User: The target is a DUF4136 domain-containing protein from Bacteroidota: MKLTFQKVFLSAFVFSSFFLFSGCNPSFGYSLKGISIPADVKTFYVELFGNQAPAAVPTLPRDFTEKLKDKIRRESNLKYNDTEPDIEFSGYIAAFNVTAEAPKAGEEIGFNKLAITVSVEFTNNKDEKANWKQQFSFDDFFAPDQNLLDVQDNLINNITDELTDRIFNKAFTNW
The starting design is a 67-residue minibinder: MEEFKRKRKLKIKARKVRNNPNQSDQARAMAQKVLMFMVPPRDDVPEEEFQAKLQPLVDILDYYANQ

Predicted structure:
Amino acid sequence: MKLTFQKVFLSAFVFSSFFLFSGCNPSFGYSLKGISIPADVKTFYVELFGNQAPAAVPTLPRDFTEKLKDKIRRESNLKYNDTEPDIEFSGYIAAFNVTAEAPKAGEEIGFNKLAITVSVEFTNNKDEKANWKQQFSFDDFFAPDQNLLDVQDNLINNITDELTDRIFNKAFTNW
Amino acid sequence: MEEFKRKRKLKIKARKVRNNPNQSDQARAMAQKVLMFMVPPRDDVPEEEFQAKLQPLVDILDYYANQ
């Protein structure tokens, strides 16, 4: 009785999760959102990003690389090819800056800002005219009484989510 | 066009060495270093200067990969 109840409960949970996932098919949503990938582009690669920002956390280049790769894998029908891809992304962490923002009039305490800039090169190995290089920047804020080391993982996650969204949109939606 | 094709051929060559478990640790590490060097530098580096700095790394890769 106990094992049968757990099995039924687990099966219902799995079916519910699977049904919700199937109901939100990304392929249909992407067509409606205007994703534009040339028909002859089937594979992609993301080269490990370099680091030109001395203050960046050591894991940021690898973590950003994996986040961009995972986003393209999840949100497109492209397959990863680590040797001879049709398209490639490369670049580097260009800046990682923490600044204190001055208090506004009437405020005793300002805020701190973390800003991350990445330089991205997109290469289409089948159409050199589609190549581009662009910088992308975003920032997030934290309270002056917060230690950066305590909050920076959350800030970095928020910033890199936005940066990878913008890179994806530049490469694939152009709207 | 010829420079784009040359760069592409070098990337593929280096990736094949990096991805081959039968290559030595030195060859695979050098292949990764070549690939990272080809990640875009600052825009103030002329192509001739970039190639002059790249070629010694490629020569070292070829040395280790042919051991």
């Amino acid at each position: 009785m106990k094992l049968t109840f757990q099995k039924v409960f687990l099966s219902a949970f799995v079916f519910s999760s699977f049904f919700l996932f199937s109901g939100c098919n990304p392929s249909f949503g992407y067509s409606l959102k205007g994703i534009s990938i040339p028909a002859d582009v089937k594979t992609f690669y993301v080269e490990l990003f370099g680091n030109q920002a001395p203050a960046a956390v050591p894991t940021l280049p690898r973590d950003f690389t994996e986040k961009l790769k995972d986003k393209i894998r999840r949100e497109s029908n492209l397959k990863y090819n680590d040797t001879e891809p049709d398209i490639e992304f490369s670049g580097y962490i260009a800046a990682f800056n923490v600044t204190a923002e001055a208090p506004k009039a009437g405020e005793e305490i300002g805020f701190n800002k973390l800003a991350i800039t990445v330089s991205v090169e997109f290469t289409n190995n089948k159409d050199e005219k589609a190549n581009w290089k662009q910088q992308f920047s975003f920032d997030d804020f934290f309270a002056p009484d917060q230690n950066l080391l305590d909050v920076q993982d959350n800030l970095i996650n928020n910033i890199t989510d936005e940066l990878t969204d913008r890179i994806f949109n530049k490469a694939f939606t152009n709207w | 066009m010829e420079e784009f094709k040359r760069k592409r051929k070098l990337k593929i060559k280096a990736r094949k060495v990096r991805n081959n478990p039968n290559q030595s640790d030195q060859a695979r590490a050098m292949a990764q270093k070549v690939l990272m060097f080809m990640v875009p530098p600052r825009d103030d580096v002329p192509e001739e200067e970039f190639q002059a700095k790249l070629q010694p790394l490629v020569d070292i890769l070829d040395y280790y990969a042919n051991q």
How does it sit?

Expert: All structures and mutation outcomes here are computed, not measured. On binder helix 1, F4 rests against target T123, N125 and E128, while K11, R15, K16 and R18 form salt bridges across target E47, E84 and E88. On helix 2, M36, V39 and P40 meet target L48, G91, Y92 and E121.

User: After R15->Y + L35->K + M36->L, does the binder attach better?

Expert: No, it is predicted to attach far less well. No reliable pose emerges. Tyrosine cannot replace R15's salt bridges to target E47 and E88, a plausible cost, though the helix 2 mutations may contribute.

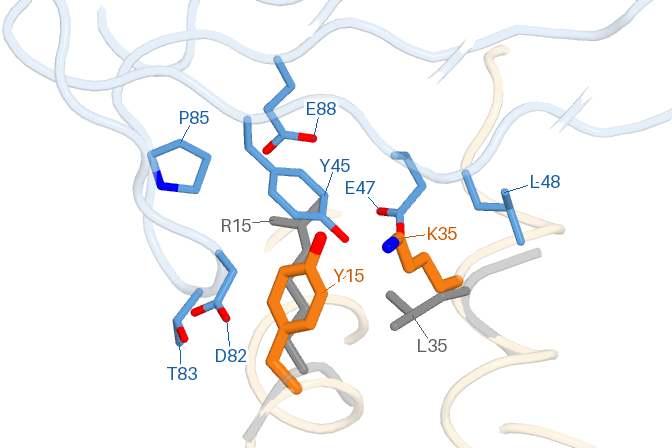
R15->Y + L35->K overlaid on the parent pose near target Y45, E47 and E88, with old side chains gray, new ones orange and target residues blue. Each close-up shows one of several predicted models, with close polar atoms joined by dashes; the text goes by what most predictions agree on, which may be fewer bonds.

User: Would swapping the parent sequence for K16->Y + Q32->M + R42->K improve our hit?

Expert: No, a large predicted setback, with placement uncertain. Q32 and R42 contribute little contact in the parent, so losing K16's salt bridge to target E84 is one suspect.

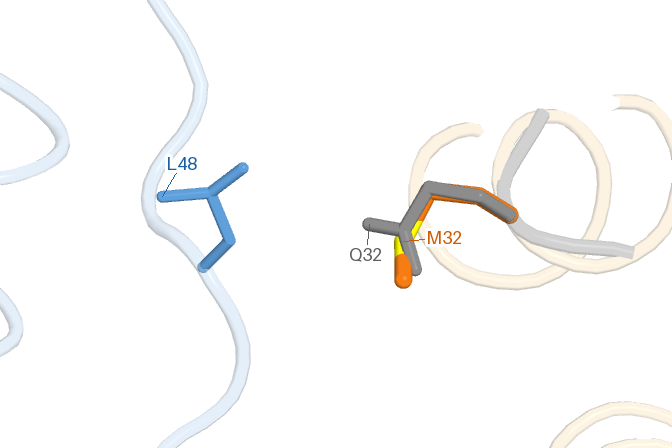
Q32->M overlaid on the parent pose beside target L48.

User: What is the expected effect of M1->S?

Expert: It is expected to enhance binding greatly, and this candidate becomes the parent sequence. The N-terminal methionine only grazes target E128. Serine hydrogen-bonds to it through both backbone and side chain, probably securing the start of helix 1.

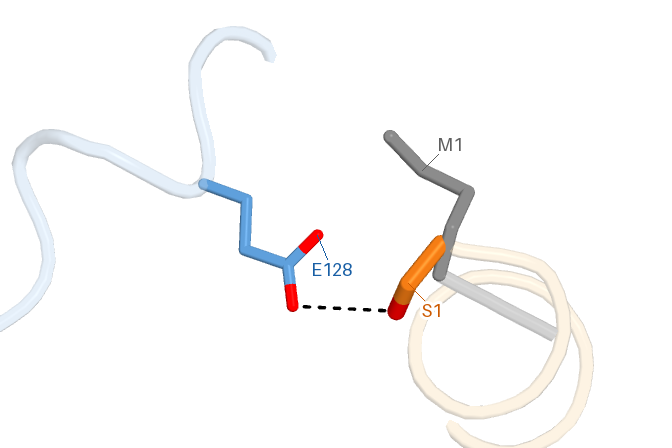
M1->S beside target E128.

User: Does F4->Y + R15->N + P41->D make it attach better?

Expert: No, predicted attachment is far weaker. The binder adopts a different pose, with N15 against target F141. The old F4 packing and R15 salt bridges are gone, but no single mutation can be blamed.

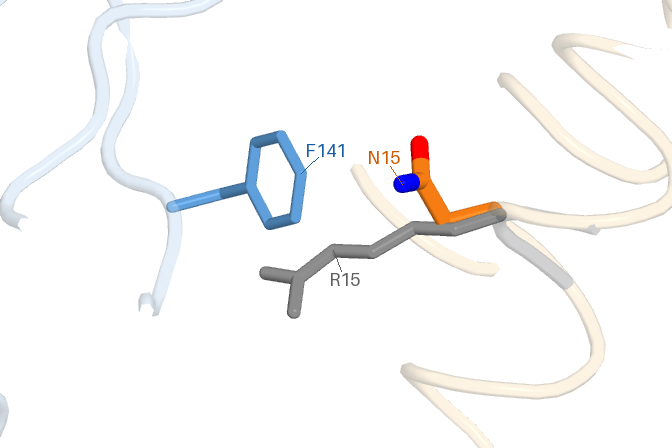
R15->N beside target F141, with the old binder overlaid on the new pose.

User: Would I12->R + V39->K + P41->F be an improvement?

Expert: No, a major setback is predicted. R12 adds a salt bridge to target E84, K39 bonds to target L48's backbone, and F41 keeps proline's partners. M36 leaves target E47, but the contacts do not readily explain the drop.

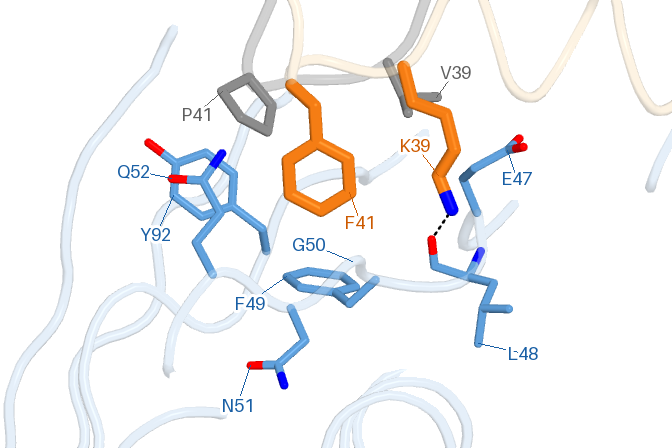
V39->K + P41->F near target L48, Q52 and Y92.

User: What should P41->K do to binding?

Expert: It is expected to diminish binding sharply. Lysine touches target Q52 and Y92 just as proline does, so these contacts offer no explanation. Proline's rigidity may help the loop in this parent.

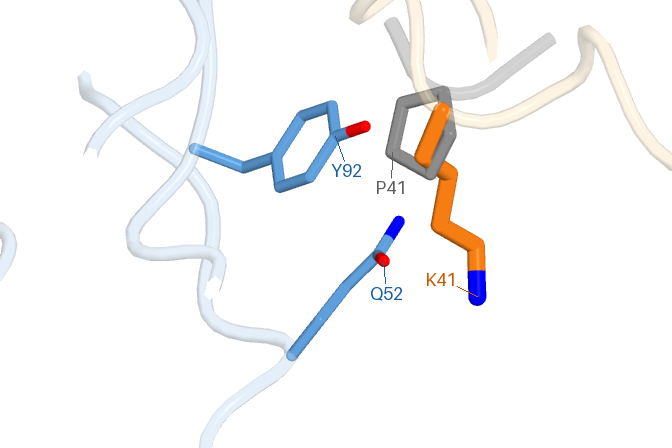
P41->K beside target Q52 and Y92.

User: Is attachment better after S1->N + R8->S + P40->K?

Expert: No, it is predicted to be much worse. N1 keeps only the backbone bond to target E128, S8 scarcely reaches target N125, and K40 loses proline's packing against target S90, Y92 and E121. Any of these could matter.

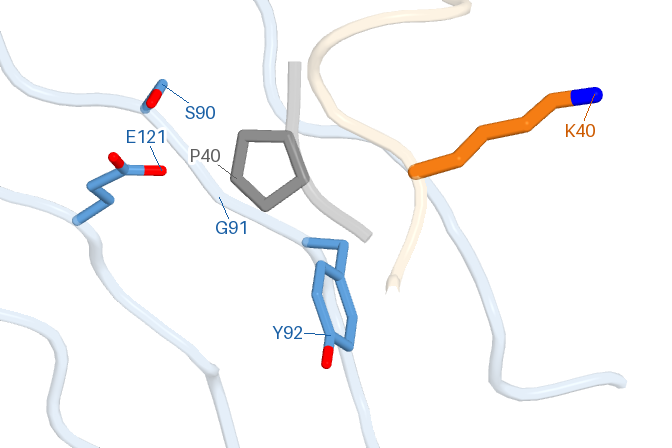
P40->K near target S90, Y92 and E121.

User: Would switching to F4->D improve our hit?

Expert: No, a large computed setback. Aspartate loses the ring's contacts with target T123, N125 and E128, and S1 and R18 also lose bonds. A short acid probably cannot cover this surface and may be repelled by target E128.

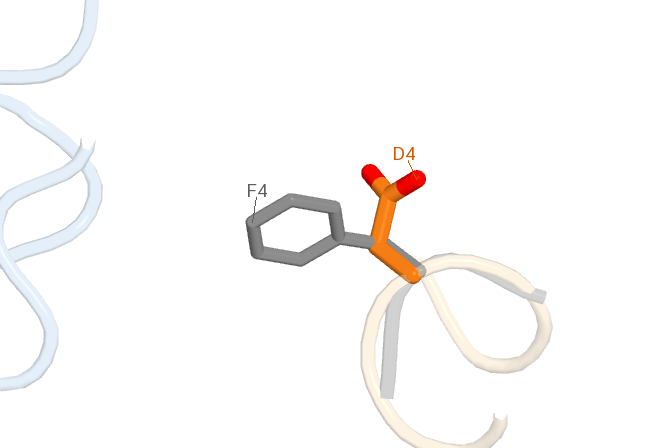
F4->D, with the old binder overlaid on the new pose.

User: What is expected from R8->L + I12->V + Q23->Y?

Expert: Essentially no effect on predicted binding, so the parent sequence stays. L8 and V12 preserve contact with target N125 and E84, respectively, and loop position 23 remains uninvolved. K16's salt bridge to target E84 disappears, suggesting it is dispensable here.

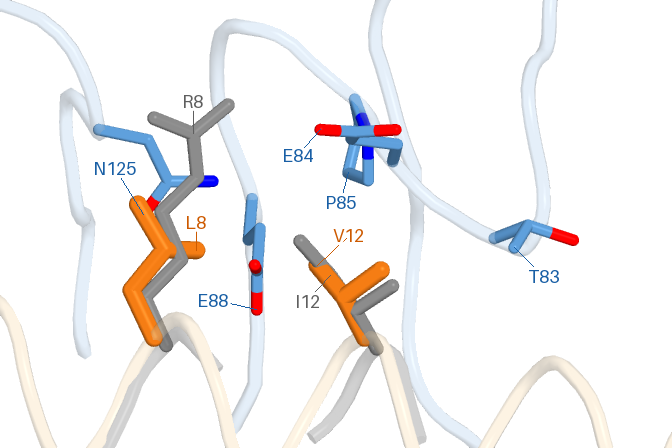
R8->L + I12->V near target E84 and N125.

User: Does the binder hold better with R15->K + M36->Q + P40->L?

Expert: No, its modelled hold is far weaker. K15 bridges to target E88 but not E47, whereas arginine's broader charged group reaches both. L40 also gives up proline's packing, so the cause may be shared.

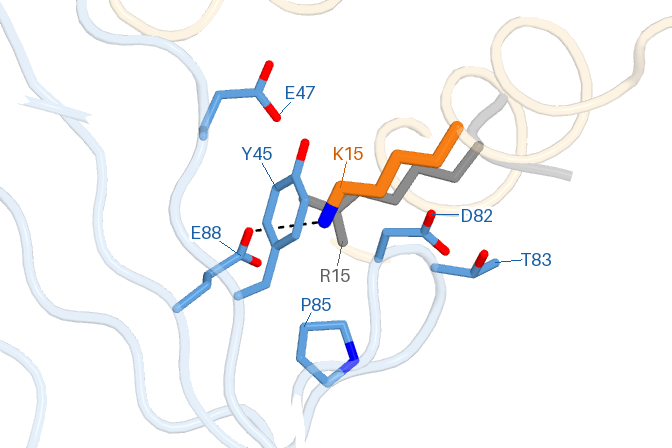
R15->K near target Y45, E47 and E88.

User: Would F4->K improve on the parent sequence?

Expert: No, it is a severe predicted setback, without a dependable pose. Since both charges fare badly here, the likely loss is the ring's broad packing against target T123, N125 and E128.

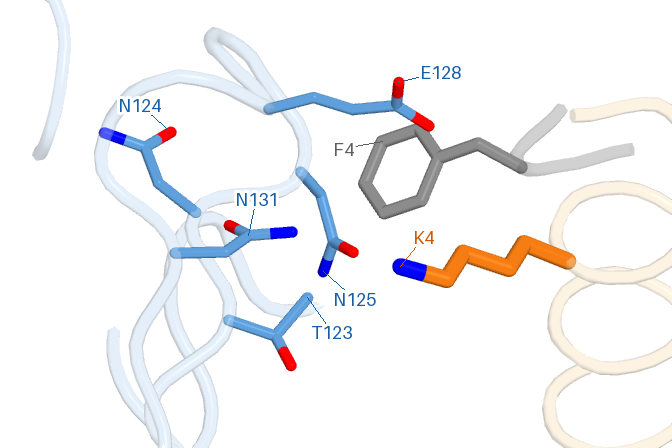
F4->K near target T123, N125 and E128.

User: How should N19->K + V39->A + P40->M affect binding?

Expert: It is expected to diminish binding. K19 trades hydrogen bonds to target D82 for a salt bridge, and position 39 remains marginal. M40 finds no stable partner, so losing proline's packing may be the cost.

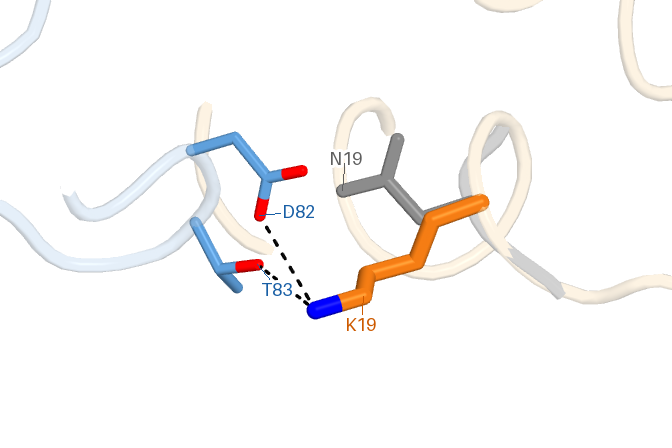
N19->K beside target D82 and T83.

User: After K5->E + K16->R + N19->K, does it attach better?

Expert: Yes, it is predicted to attach better, and all three mutations carry forward. K19 again bridges to target D82 while keeping a hydrogen bond to target T83. R16 retains lysine's contacts, and E5 just brushes target N125. The added charge pair plausibly helps, though no candidate isolates it.

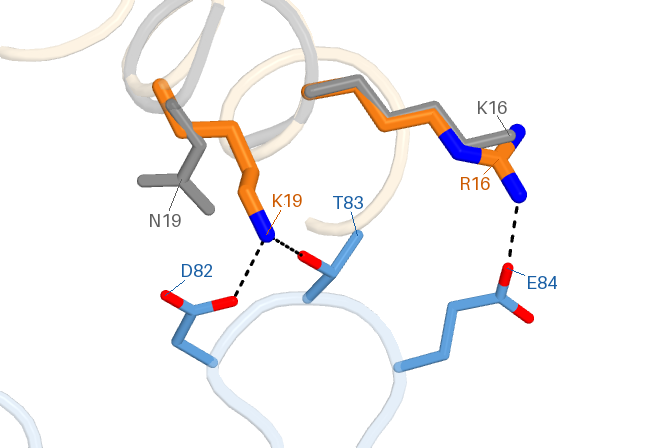
K16->R + N19->K near target D82, T83 and E84.

User: Would adopting F4->I + K19->L + M36->I improve our hit?

Expert: No, the prediction is a large setback with no settled pose. The candidate removes both the aromatic ring and the charge facing target D82, and alters the methionine against target E47. Their effects cannot be separated.

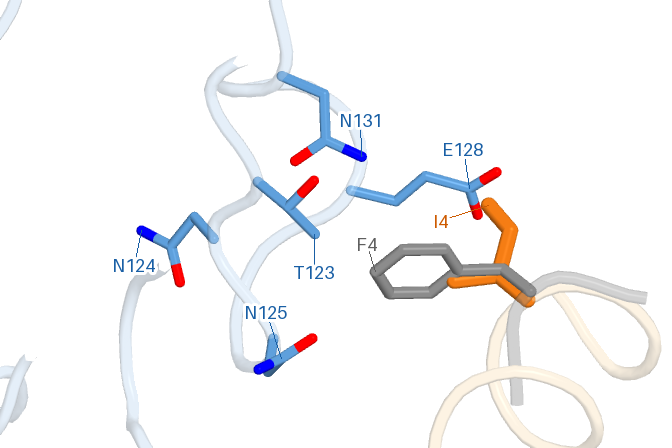
F4->I overlaid on the parent pose near target T123, N125 and E128.

User: What is the expected effect of S1->D + K11->Y + M36->Q?

Expert: Much weaker predicted binding, with placement unresolved. Aspartate may repel target E128, which serine hydrogen-bonds to, and tyrosine cannot keep K11's salt bridge to target E88.

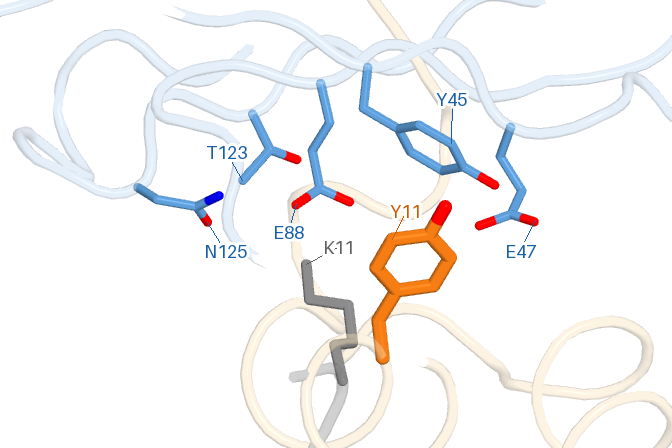
K11->Y overlaid on the parent pose near target Y45, E47 and E88.

User: Does I12->H + M38->N + R42->I strengthen attachment?

Expert: No, computed attachment is far poorer. In the parent, I12 lies against target T83 and E84, and R42 now bridges to target E121. Disturbing either could hurt, but the new pose is too uncertain to tell.

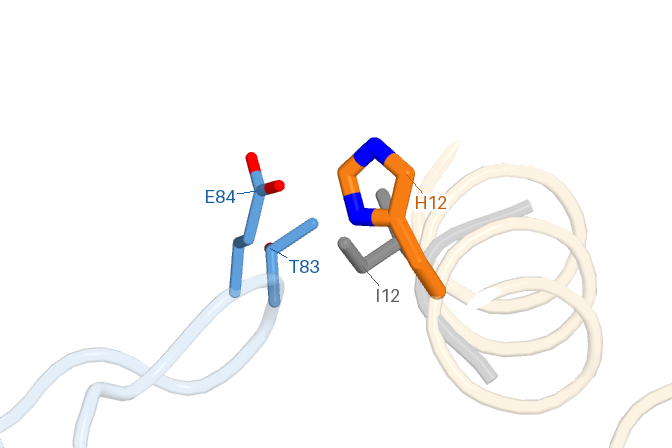
I12->H beside target T83 and E84.

User: Would K11->N + M36->R + R42->H make a better hit?

Expert: No, a large predicted setback, lacking a trustworthy pose. It replaces the charges paired with target E88 and E121 and puts a charge at a packing position, any of which might unsettle the interface.

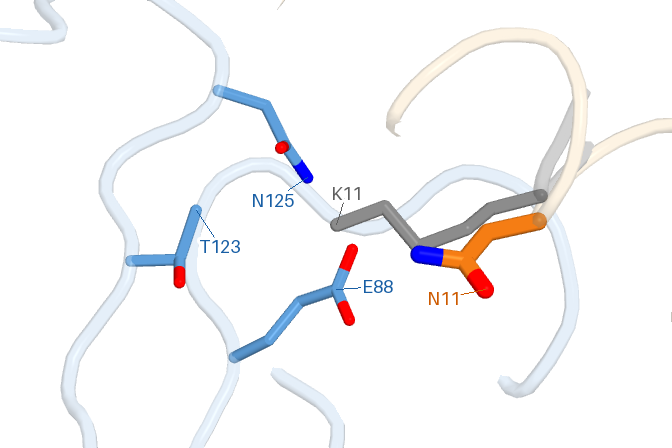
K11->N near target E88, T123 and N125.

User: What should we expect from R16->K + P40->M + P41->K?

Expert: It is expected to enhance binding and becomes the parent sequence. K16 keeps arginine's contacts. Where P40 meets target S90, Y92 and E121, M40 lies across target G50, N51, Q52 and Y92, with a backbone bond to Q52. K41's backbone bonds to target K133, and K7 replaces R42 as target E121's partner. P40->M and P41->K each appear in poorer candidates, so replacing both prolines together may let this segment settle differently.

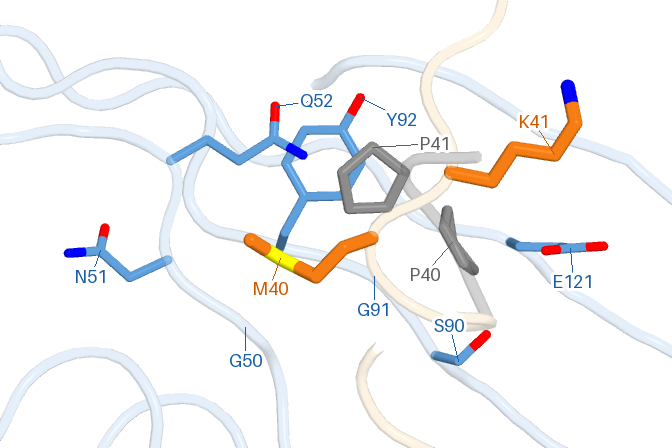
P40->M + P41->K near target G50, N51, Q52 and Y92.

User: Which design is best overall?

Expert: The one carrying M1->S + K5->E + N19->K + P40->M + P41->K, predicted to bind far better than the start, with a confidently modelled interface: SEEFERKRKLKIKARKVRKNPNQSDQARAMAQKVLMFMVMKRDDVPEEEFQAKLQPLVDILDYYANQ

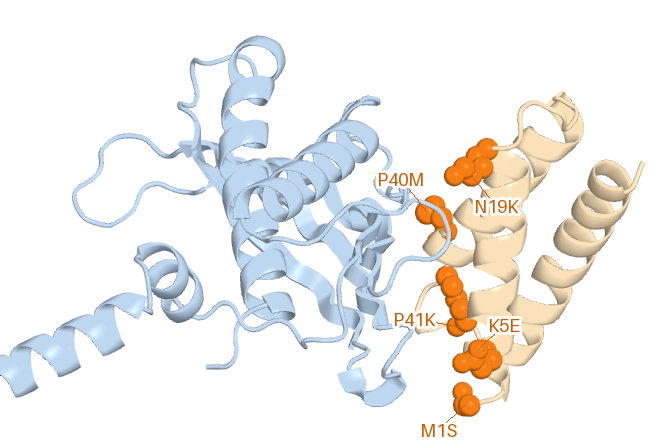
The final complex, with the target pale blue, the binder pale orange and side chains differing from the start as orange spheres.

User: What does this target want from a binder?

Expert: The predictions favor a positive face on helix 1: K11, R15, R18 and K19 toward target E88, E47 and D82, supported by K7 and K16. They also favor a small hydrogen-bonding serine at binder position 1 and phenylalanine at 4. On helix 2, they favor flexible, hydrophobic methionines at 36 and 40 against the target's L48 to Q52 loop, with M40 accompanied by K41. Binder positions 8 and 12 tolerate leucine and valine, respectively.

They disfavor a charge at binder position 4 and replacing just one of the two prolines. Candidates that change K11, R15 or M36 also fare poorly, although that evidence comes only from combined mutations.